Researcher: The target is a carbohydrate-binding module family 52 protein from Pleosporales, or possibly one domain of it, and the starting design is a 93-residue minibinder.

Target sequence: MKLLAILSALPFLAAAEDLVWCGNARYYPSKYTCFDGFLCPKTNGEVYLKCGTACYSTRTYYCDSNQQLQIYKPGPEPILYCGGQPYYPSKYACYDTNFLCPILNGSPTLRCDKACYNPNEYSCVNGKLSKPT

Starting design: MLTLKEKFKKLEKLEKEKVDYNSPEFNLSMAEKREEKLEKRIIELMKLIGAAHDEGDEELTEKLIELQQKYMKKHLEVEFAMYKLQEEEEKKQ

Predicted starting complex, target first:
């Protein structure tokens, strides 16, 4: 009877998110984003991107073509290139050297296979969109 | 009220519109309005891609992804046009 009540409560425990591999580590997709074996956090609704060996906020920095973090300087922002496509780093982020996704209201959108998606609405797991729990 | 396929068809038709950024009549206000419009369509397409995927409609999902890429290309073009027009306005100061 108490054991059956515990089993009936399993839907509350099943709210636990599944762990996913990122390189040699496992992570919760609601808490981190995986960039080719490298984890960057999602904190307080902000999604951090990878630049070289660092995680950064697109509200403060941009990642240049040499994977170096840059602070915006007074005056016009630079034009960067993503697979030959020019872009402004305040408006787009470049993934995998050749794939652009827009930065919307200061928040980056992320790549999942061939799509750009909102990381506050979906996660990307093994190249497929996944609804967060 | 519209289905996912109907929303796709509307956005696909609107994607074919053309704007001459080199026209003397094209100005910064027009560029800003077009940029905002394209951005809203890109955001809508992100939602439609998710919905089509959730329904298991892989063919529509792929078509929506392709359409999003076309809209992003146009969005990038108008952003560069806006930059040039903003620079010209600053020189008049």
């Amino acid at each position: 009877m108490k054991l059956l009540a515990i089993l009936s409560a399993l839907p509350f425990l099943a709210a636990a998110e599944d762990l996913v591999w990122c390189g040699n580590a496992r992570y919760y997709p609601s808490k981190y984003t995986c960039f080719d074996g490298f984890l960057c956090p999602k904190t307080n609704g902000e999604v951090y991107l990878k630049c070289g060996t660092a995680c950064y906020s697109t509200r403060t920095y941009y990642c240049d073509s040499n994977q170096q973090l840059q602070i915006y300087k007074p005056g016009p922002e630079p034009i960067l290139y993503c697979g030959g496509q020019p872009y402004y780093p305040s408006k787009y982020a470049c993934y995998d050297t050749n794939f652009l996704c827009p930065i919307l209201n200061g928040s980056p959108t992320l790549r999942c296979d061939k799509a750009c998606y909102n990381p506050n609405e979906y996660s990307c797991v093994n190249g497929k969109l996944s609804k967060p729990t | 009220m519209l289905t996912l396929k109907e929303k796709f068809k509307k956005l696909e038709k609107l994607e074919k519109e053309k704007v001459d950024y080199n026209s003397p009549e094209f100005n910064l206000s027009m560029a800003e309005k077009r940029e905002e419009k394209l951005e809203k369509r890109i955001i809508e397409l992100m939602k439609l891609i998710g919905a089509a995927h959730d329904e298991g409609d892989e063919e529509l999902t792929e078509k929506l992804i392709e359409l999003q890429q076309k809209y992003m290309k146009k969005h990038l073009e108008v952003e560069f046009a806006m930059y040039k027009l903003q620079e010209e306005e600053e020189k008049k100061q």

How does the binder sit?

Modeller: All structures and outcomes here are computed, and none rests on a binding measurement. The binder lays its second and third helices against target strands and loops. On the second helix, Met46 rests on the target's Pro102, Leu104, Thr109, Cys116 and Tyr117, while Gly50, His53 and Asp54 meet the region around target Tyr122 and Leu129. The third helix runs from Ile65, beside target Lys114, to Tyr83, beside target Tyr88.

Researcher: How does a binder with tyrosine in place of His53 compare with the start?

Modeller: Its predicted affinity matches closely, so the start remains the working design. Histidine packs against target Leu129 and hydrogen-bonds to its backbone. Tyrosine gives up the bond but touches both Leu129 and Lys128, while binder Asp54 stops packing on target Tyr122. The gains and losses may cancel.

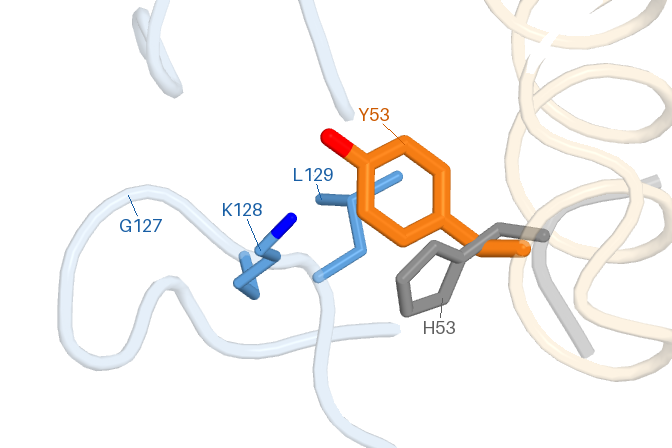
Tyrosine in place of His53 near target Lys128 and Leu129, with the old side chain gray, the new one orange and target residues blue. Throughout, dashed lines are the polar contacts of just the one model drawn; the text follows the consensus of the predictions, so the two can differ.

Researcher: With valine in place of Leu76 and tyrosine in place of Phe80, does the binder attach better?

Modeller: No, it is predicted to attach far less well, and no reliable bound arrangement emerges. Leu76 lies against the target's Gln85, Tyr87 and Tyr92, and Phe80 against its Ile79, Pro86, Tyr87 and Tyr88. Valine shortens one hydrophobic side chain and tyrosine adds a hydroxyl to the other. This design alone cannot separate their effects.

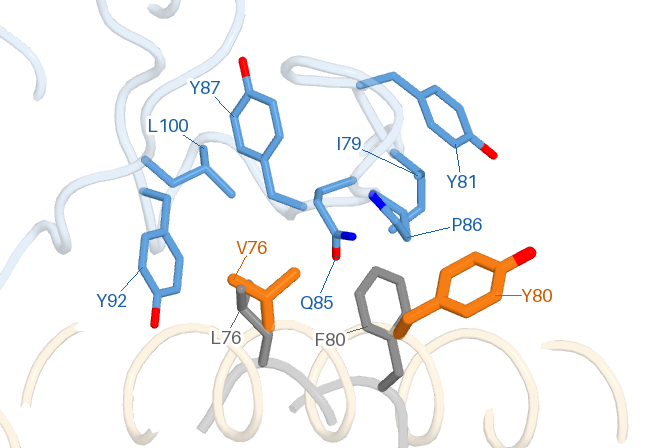
Valine in place of Leu76 and tyrosine in place of Phe80, with target Ile79, Gln85, Pro86, Tyr87 and Tyr92.

Researcher: Does alanine in place of both Glu39 and Phe80 give a tighter hold?

Modeller: Seemingly not; the modelled grip loosens greatly, and the binder's placement becomes uncertain. Glu39 originally leans on target Leu104, and Phe80 covers a largely nonpolar patch. Losing the ring is a plausible cause, but both side chains shrink together, so neither can take the blame alone.

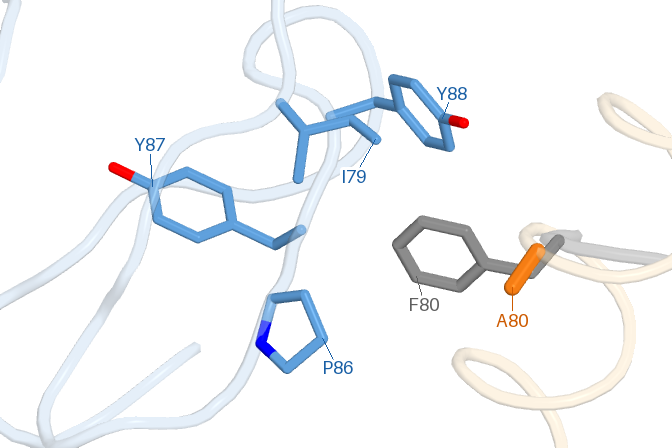
Alanine in place of Phe80, with target Ile79, Pro86, Tyr87 and Tyr88.

Researcher: Do leucine in place of Ile42 and tyrosine in place of Met72 reduce affinity?

Modeller: Yes, predicted affinity drops sharply, with no trustworthy complex to inspect. Ile42 only grazes target Tyr92 and Pro102, whereas Met72 sits against target Pro102 and Cys116. A rigid ring might not fit where flexible methionine does, though the leucine could also contribute.

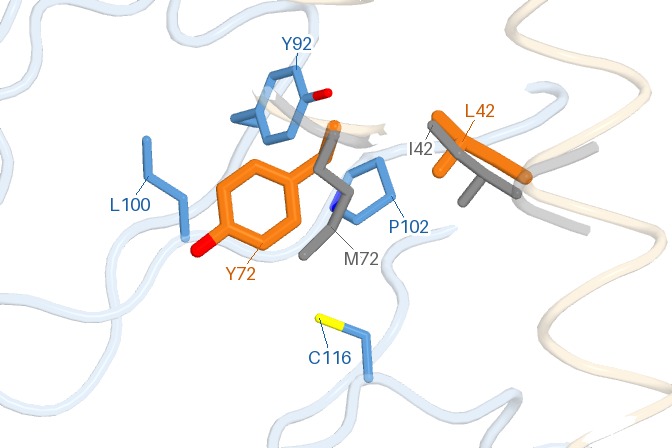
Tyrosine in place of Met72 and leucine in place of Ile42, with target Tyr92, Leu100, Pro102 and Cys116.

Researcher: How does phenylalanine in place of Ile65, with asparagine in place of Gln68, compare with the working design?

Modeller: It falls far short in predicted affinity, and its docking is unresolved. Ile65 packs against target Lys114 and Ala115, and Gln68 hydrogen-bonds to the backbone of target Cys116. Phenylalanine may crowd the site, or asparagine, one carbon shorter than glutamine, may fail to reach that backbone.

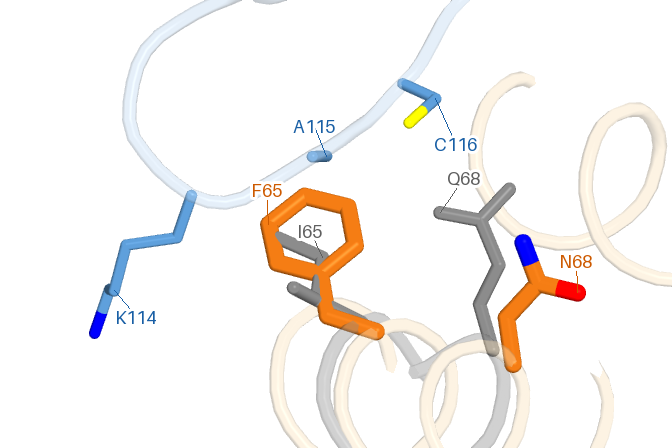
Phenylalanine in place of Ile65 and asparagine in place of Gln68, with target Lys114, Ala115 and Cys116.

Researcher: Does the binder attach better with glutamate in place of Gly50?

Modeller: No, the computed attachment is much weaker, and the binder finds no convincing position. Gly50 comes close enough for its backbone to hydrogen-bond to target Tyr122. There may be no room for a long side chain, and a negative charge could be unwelcome near target Glu121.

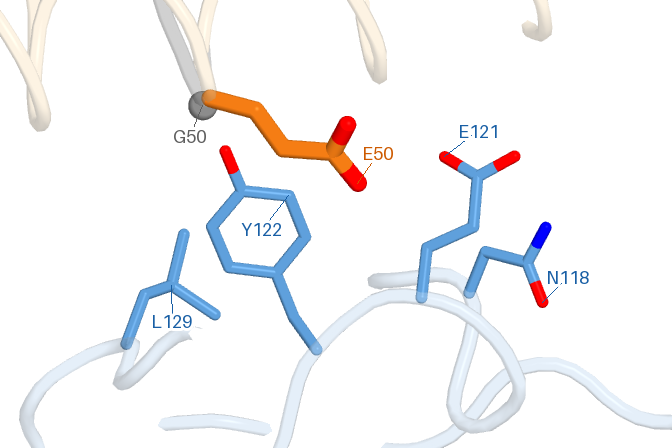
Glutamate in place of Gly50, with target Asn118, Glu121, Tyr122 and Leu129.

Researcher: Is the hold tighter with phenylalanine in place of Lys47?

Modeller: Seemingly not; the predicted grip is far looser. Lysine only brushes target Glu121, and phenylalanine packs against it, so the contacts don't explain the loss. Possibly an acidic neighbour suits a positive charge better than a nonpolar ring.

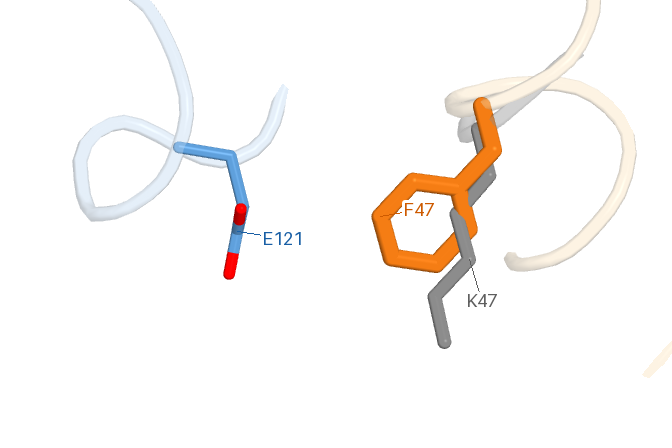
Phenylalanine in place of Lys47, with target Glu121.

Researcher: Does isoleucine in place of both Glu39 and His75 lower affinity?

Modeller: Yes, it lowers predicted affinity greatly and leaves the binding geometry in doubt. Glu39 touches target Leu104, while His75 both packs against and hydrogen-bonds to target Tyr92. Isoleucine's side chain cannot make that bond, which may matter, but neither substitution is tested alone.

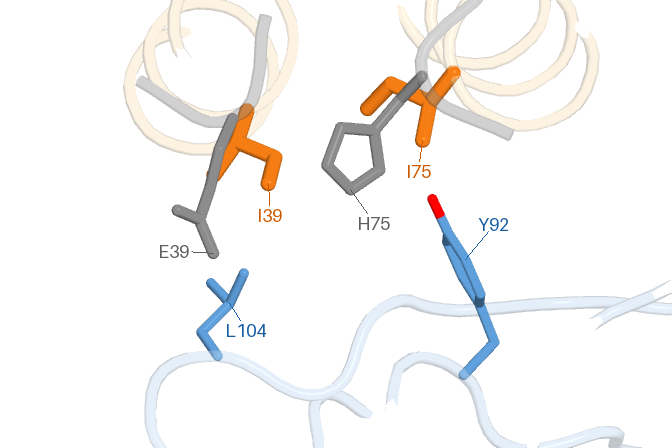
Isoleucine in place of His75 and Glu39, with target Tyr92 and Leu104.

Researcher: How does methionine in place of Tyr83 compare?

Modeller: It is predicted to bind about as well, and the working design stays unchanged. Methionine packs against target Tyr88 as tyrosine does, which suggests this contact does not require an aromatic ring.

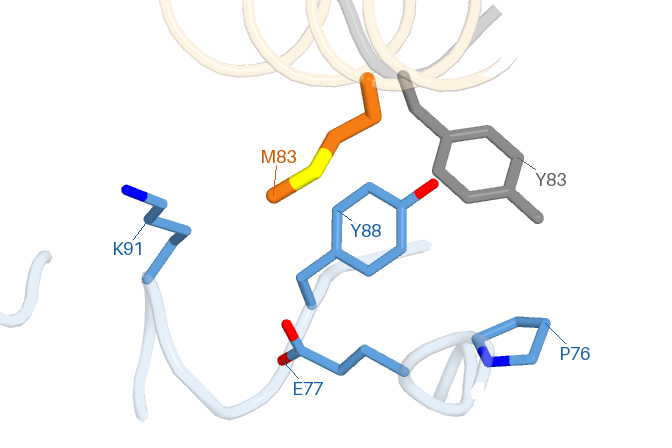
Methionine in place of Tyr83, with target Pro76, Glu77, Tyr88 and Lys91.

Researcher: With lysine in place of the binder's Glu79, is attachment better?

Modeller: No, it is expected to be far worse, and no dependable complex forms in the model. Glu79 lies against target Lys91. The substitution would put two long, positively charged side chains together, so repulsion is a reasonable inference.

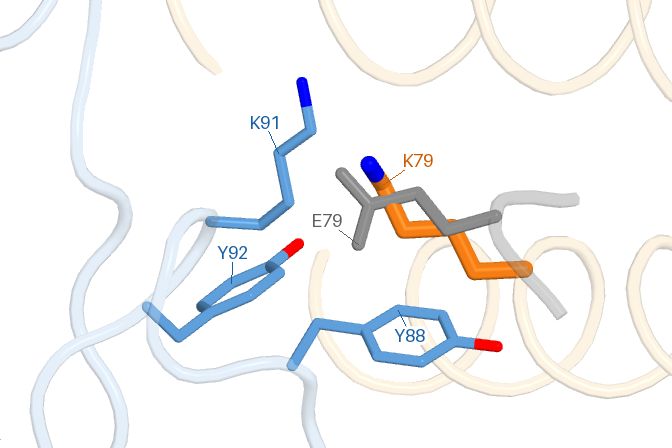
Lysine in place of Glu79, with target Tyr88, Lys91 and Tyr92.

Researcher: Does valine in place of Leu76, on its own, tighten the hold?

Modeller: Seemingly not; the computed grip weakens drastically, again without a settled placement. Valine is shorter and less suited to a helix, and probably cannot fill leucine's space against target Gln85, Tyr87 and Tyr92. It is enough to account for the earlier paired loss, leaving the effect of tyrosine at binder position 80 unknown.

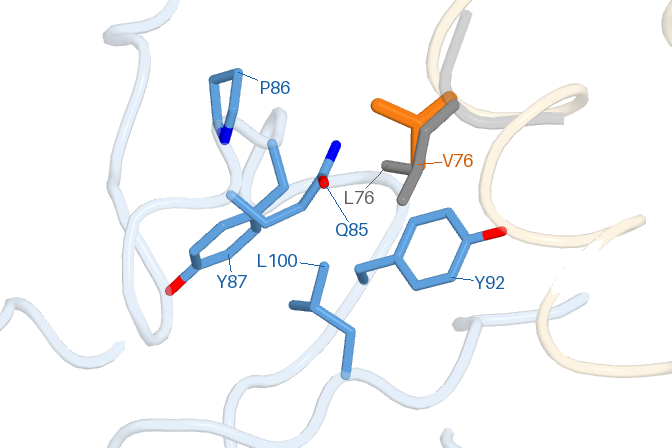
Valine in place of Leu76, with target Gln85, Tyr87, Tyr92 and Leu100.

Researcher: Does asparagine in place of Glu79 reduce affinity?

Modeller: No, it raises predicted affinity greatly, and this becomes the working design. Asparagine still packs against target Lys91, which now forms a salt bridge with binder Glu35. The backbone of binder Met72 also gains a hydrogen bond to target Tyr92. Meanwhile, binder Met46 loses its packing on target Pro102 and Leu104, and binder Asp54 loses its salt bridge to target Lys131.

Glu79 makes no salt bridge with Lys91 in the starting model, despite their opposite charges. A shorter, neutral side chain may let Lys91 pair with Glu35 instead, while avoiding the repulsion suspected with lysine.

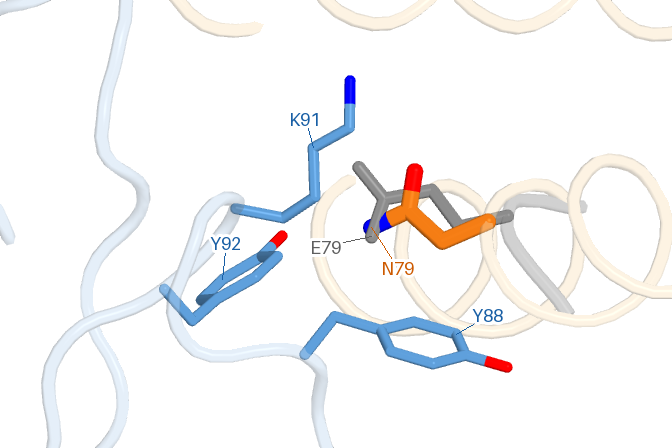
Asparagine in place of Glu79, with target Tyr88, Lys91 and Tyr92.

Researcher: How does adding glutamate in place of Gln68 and lysine in place of Tyr83 compare with that design?

Modeller: It plainly outperforms it in the prediction, so both substitutions join Asn79 in the working design. Glu68 keeps glutamine's packing on target Cys116 and its hydrogen bond to that residue's backbone. In the preceding design, Tyr83 hydrogen-bonds to target Glu77 and Ser90 and packs against Glu77, Tyr88 and Lys91. Lysine retains the Tyr88 packing and trades the rest for a salt bridge with Glu77.

Binder Met46 also regains its contacts with target Pro102 and Leu104. The new charge pair is an appealing explanation, but the gain cannot be assigned to either substitution separately.

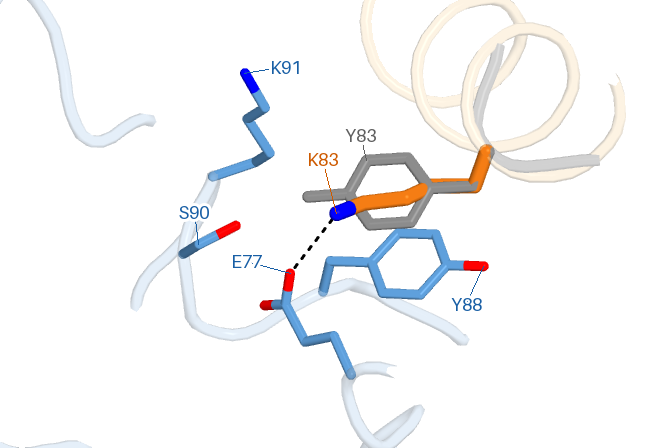
Lysine in place of Tyr83, with target Glu77, Tyr88, Ser90 and Lys91.

Researcher: Does alanine in place of Ile43 improve attachment?

Modeller: No, predicted attachment is about as before, and the substitution is not kept. In the working design, Ile43 only skims target Leu104 and Asn105, and alanine still skims Leu104, so there is apparently little to lose. A salt bridge appears between binder Lys47 and target Glu121 without an overall benefit.

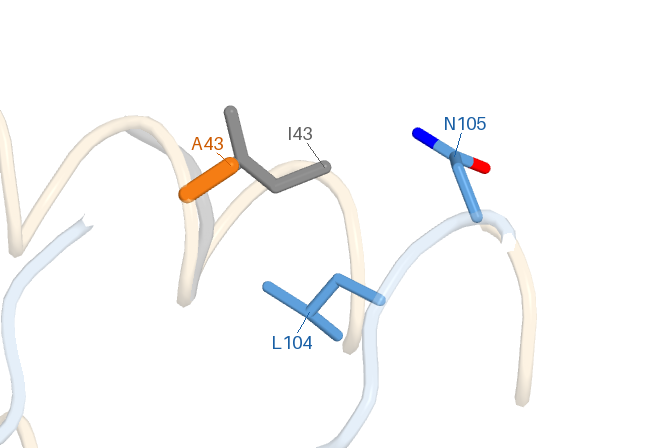
Alanine in place of Ile43, with target Leu104 and Asn105.

Researcher: Does serine in place of Met46 make the binder hold more tightly?

Modeller: Seemingly not; the modelled grip plainly loosens, so methionine stays. It spans target Pro102, Leu104, Thr109, Cys116 and Tyr117, whereas serine makes only faint contact with Cys116 and Tyr117. The small polar side chain probably leaves this mostly hydrophobic surface poorly covered.

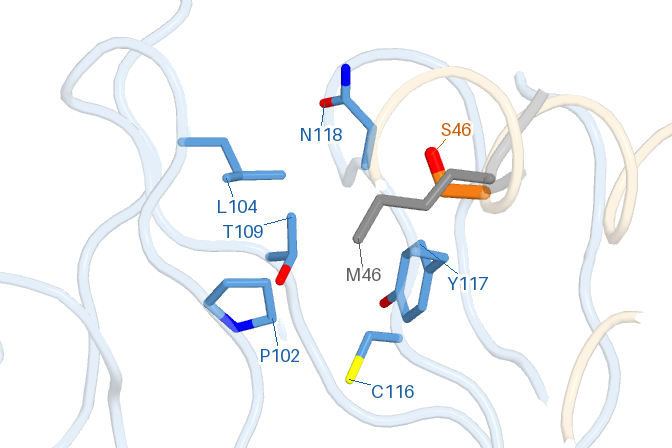
Serine in place of Met46, with target Pro102, Leu104, Thr109, Cys116 and Tyr117.

Researcher: Do tyrosine in place of His53 and glutamate in place of Asp54 reduce affinity?

Modeller: No, they leave predicted affinity about as it is, and neither is carried forward. Tyrosine again exchanges the hydrogen bond to the backbone of target Leu129 for packing on target Lys128. Glutamate preserves aspartate's packing and hydrogen bond with target Tyr122 and reaches target Lys131 for a salt bridge. However, binder Gly50 loses its backbone bond to Tyr122, so the changes may offset each other.

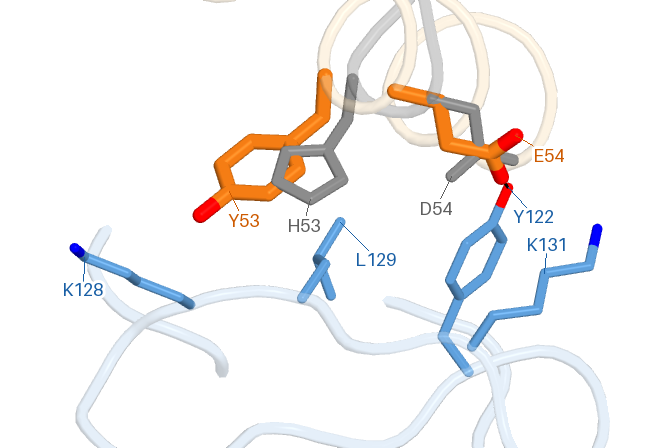
Glutamate in place of Asp54 and tyrosine in place of His53, with target Tyr122, Lys128, Leu129 and Lys131.

Researcher: Which design is best overall?

Modeller: The one with glutamate in place of Gln68, asparagine in place of Glu79 and lysine in place of Tyr83. It is predicted to bind far better than the start, and its interface is modelled with confidence.

Final design: MLTLKEKFKKLEKLEKEKVDYNSPEFNLSMAEKREEKLEKRIIELMKLIGAAHDEGDEELTEKLIELEQKYMKKHLEVNFAMKKLQEEEEKKQ

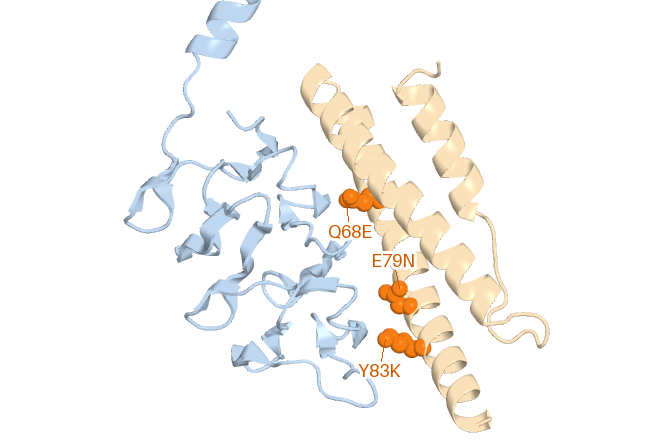
The whole final complex, with the target pale blue, the binder pale orange and the side chains that differ from the start as orange spheres.

Researcher: What does this target want from a binder?

Modeller: The predictions favor long hydrophobic side chains on its nonpolar patches: binder Met46 over target Pro102, Leu104 and Tyr117, and binder Leu76 against target Tyr87 and Tyr92. They also support keeping the binder's Ile65, Met72, His75 and Phe80, though that evidence comes only from paired substitutions.

Around this packing, they favor a short, neutral polar residue at binder position 79, with binder Glu35 pairing with target Lys91. Binder Glu68, reaching the backbone of target Cys116, and binder Lys83, facing target Glu77, are favored as a pair. Glycine suits binder position 50, where the helix closely approaches target Tyr122, while positions 43, 53 and 54 tolerate the changes tried.

The predictions argue against shortening the binder's Met46 or Leu76, putting a bulky acidic residue at position 50, replacing Lys47 with phenylalanine, or setting a positive charge at position 79 beside the target's Lys91.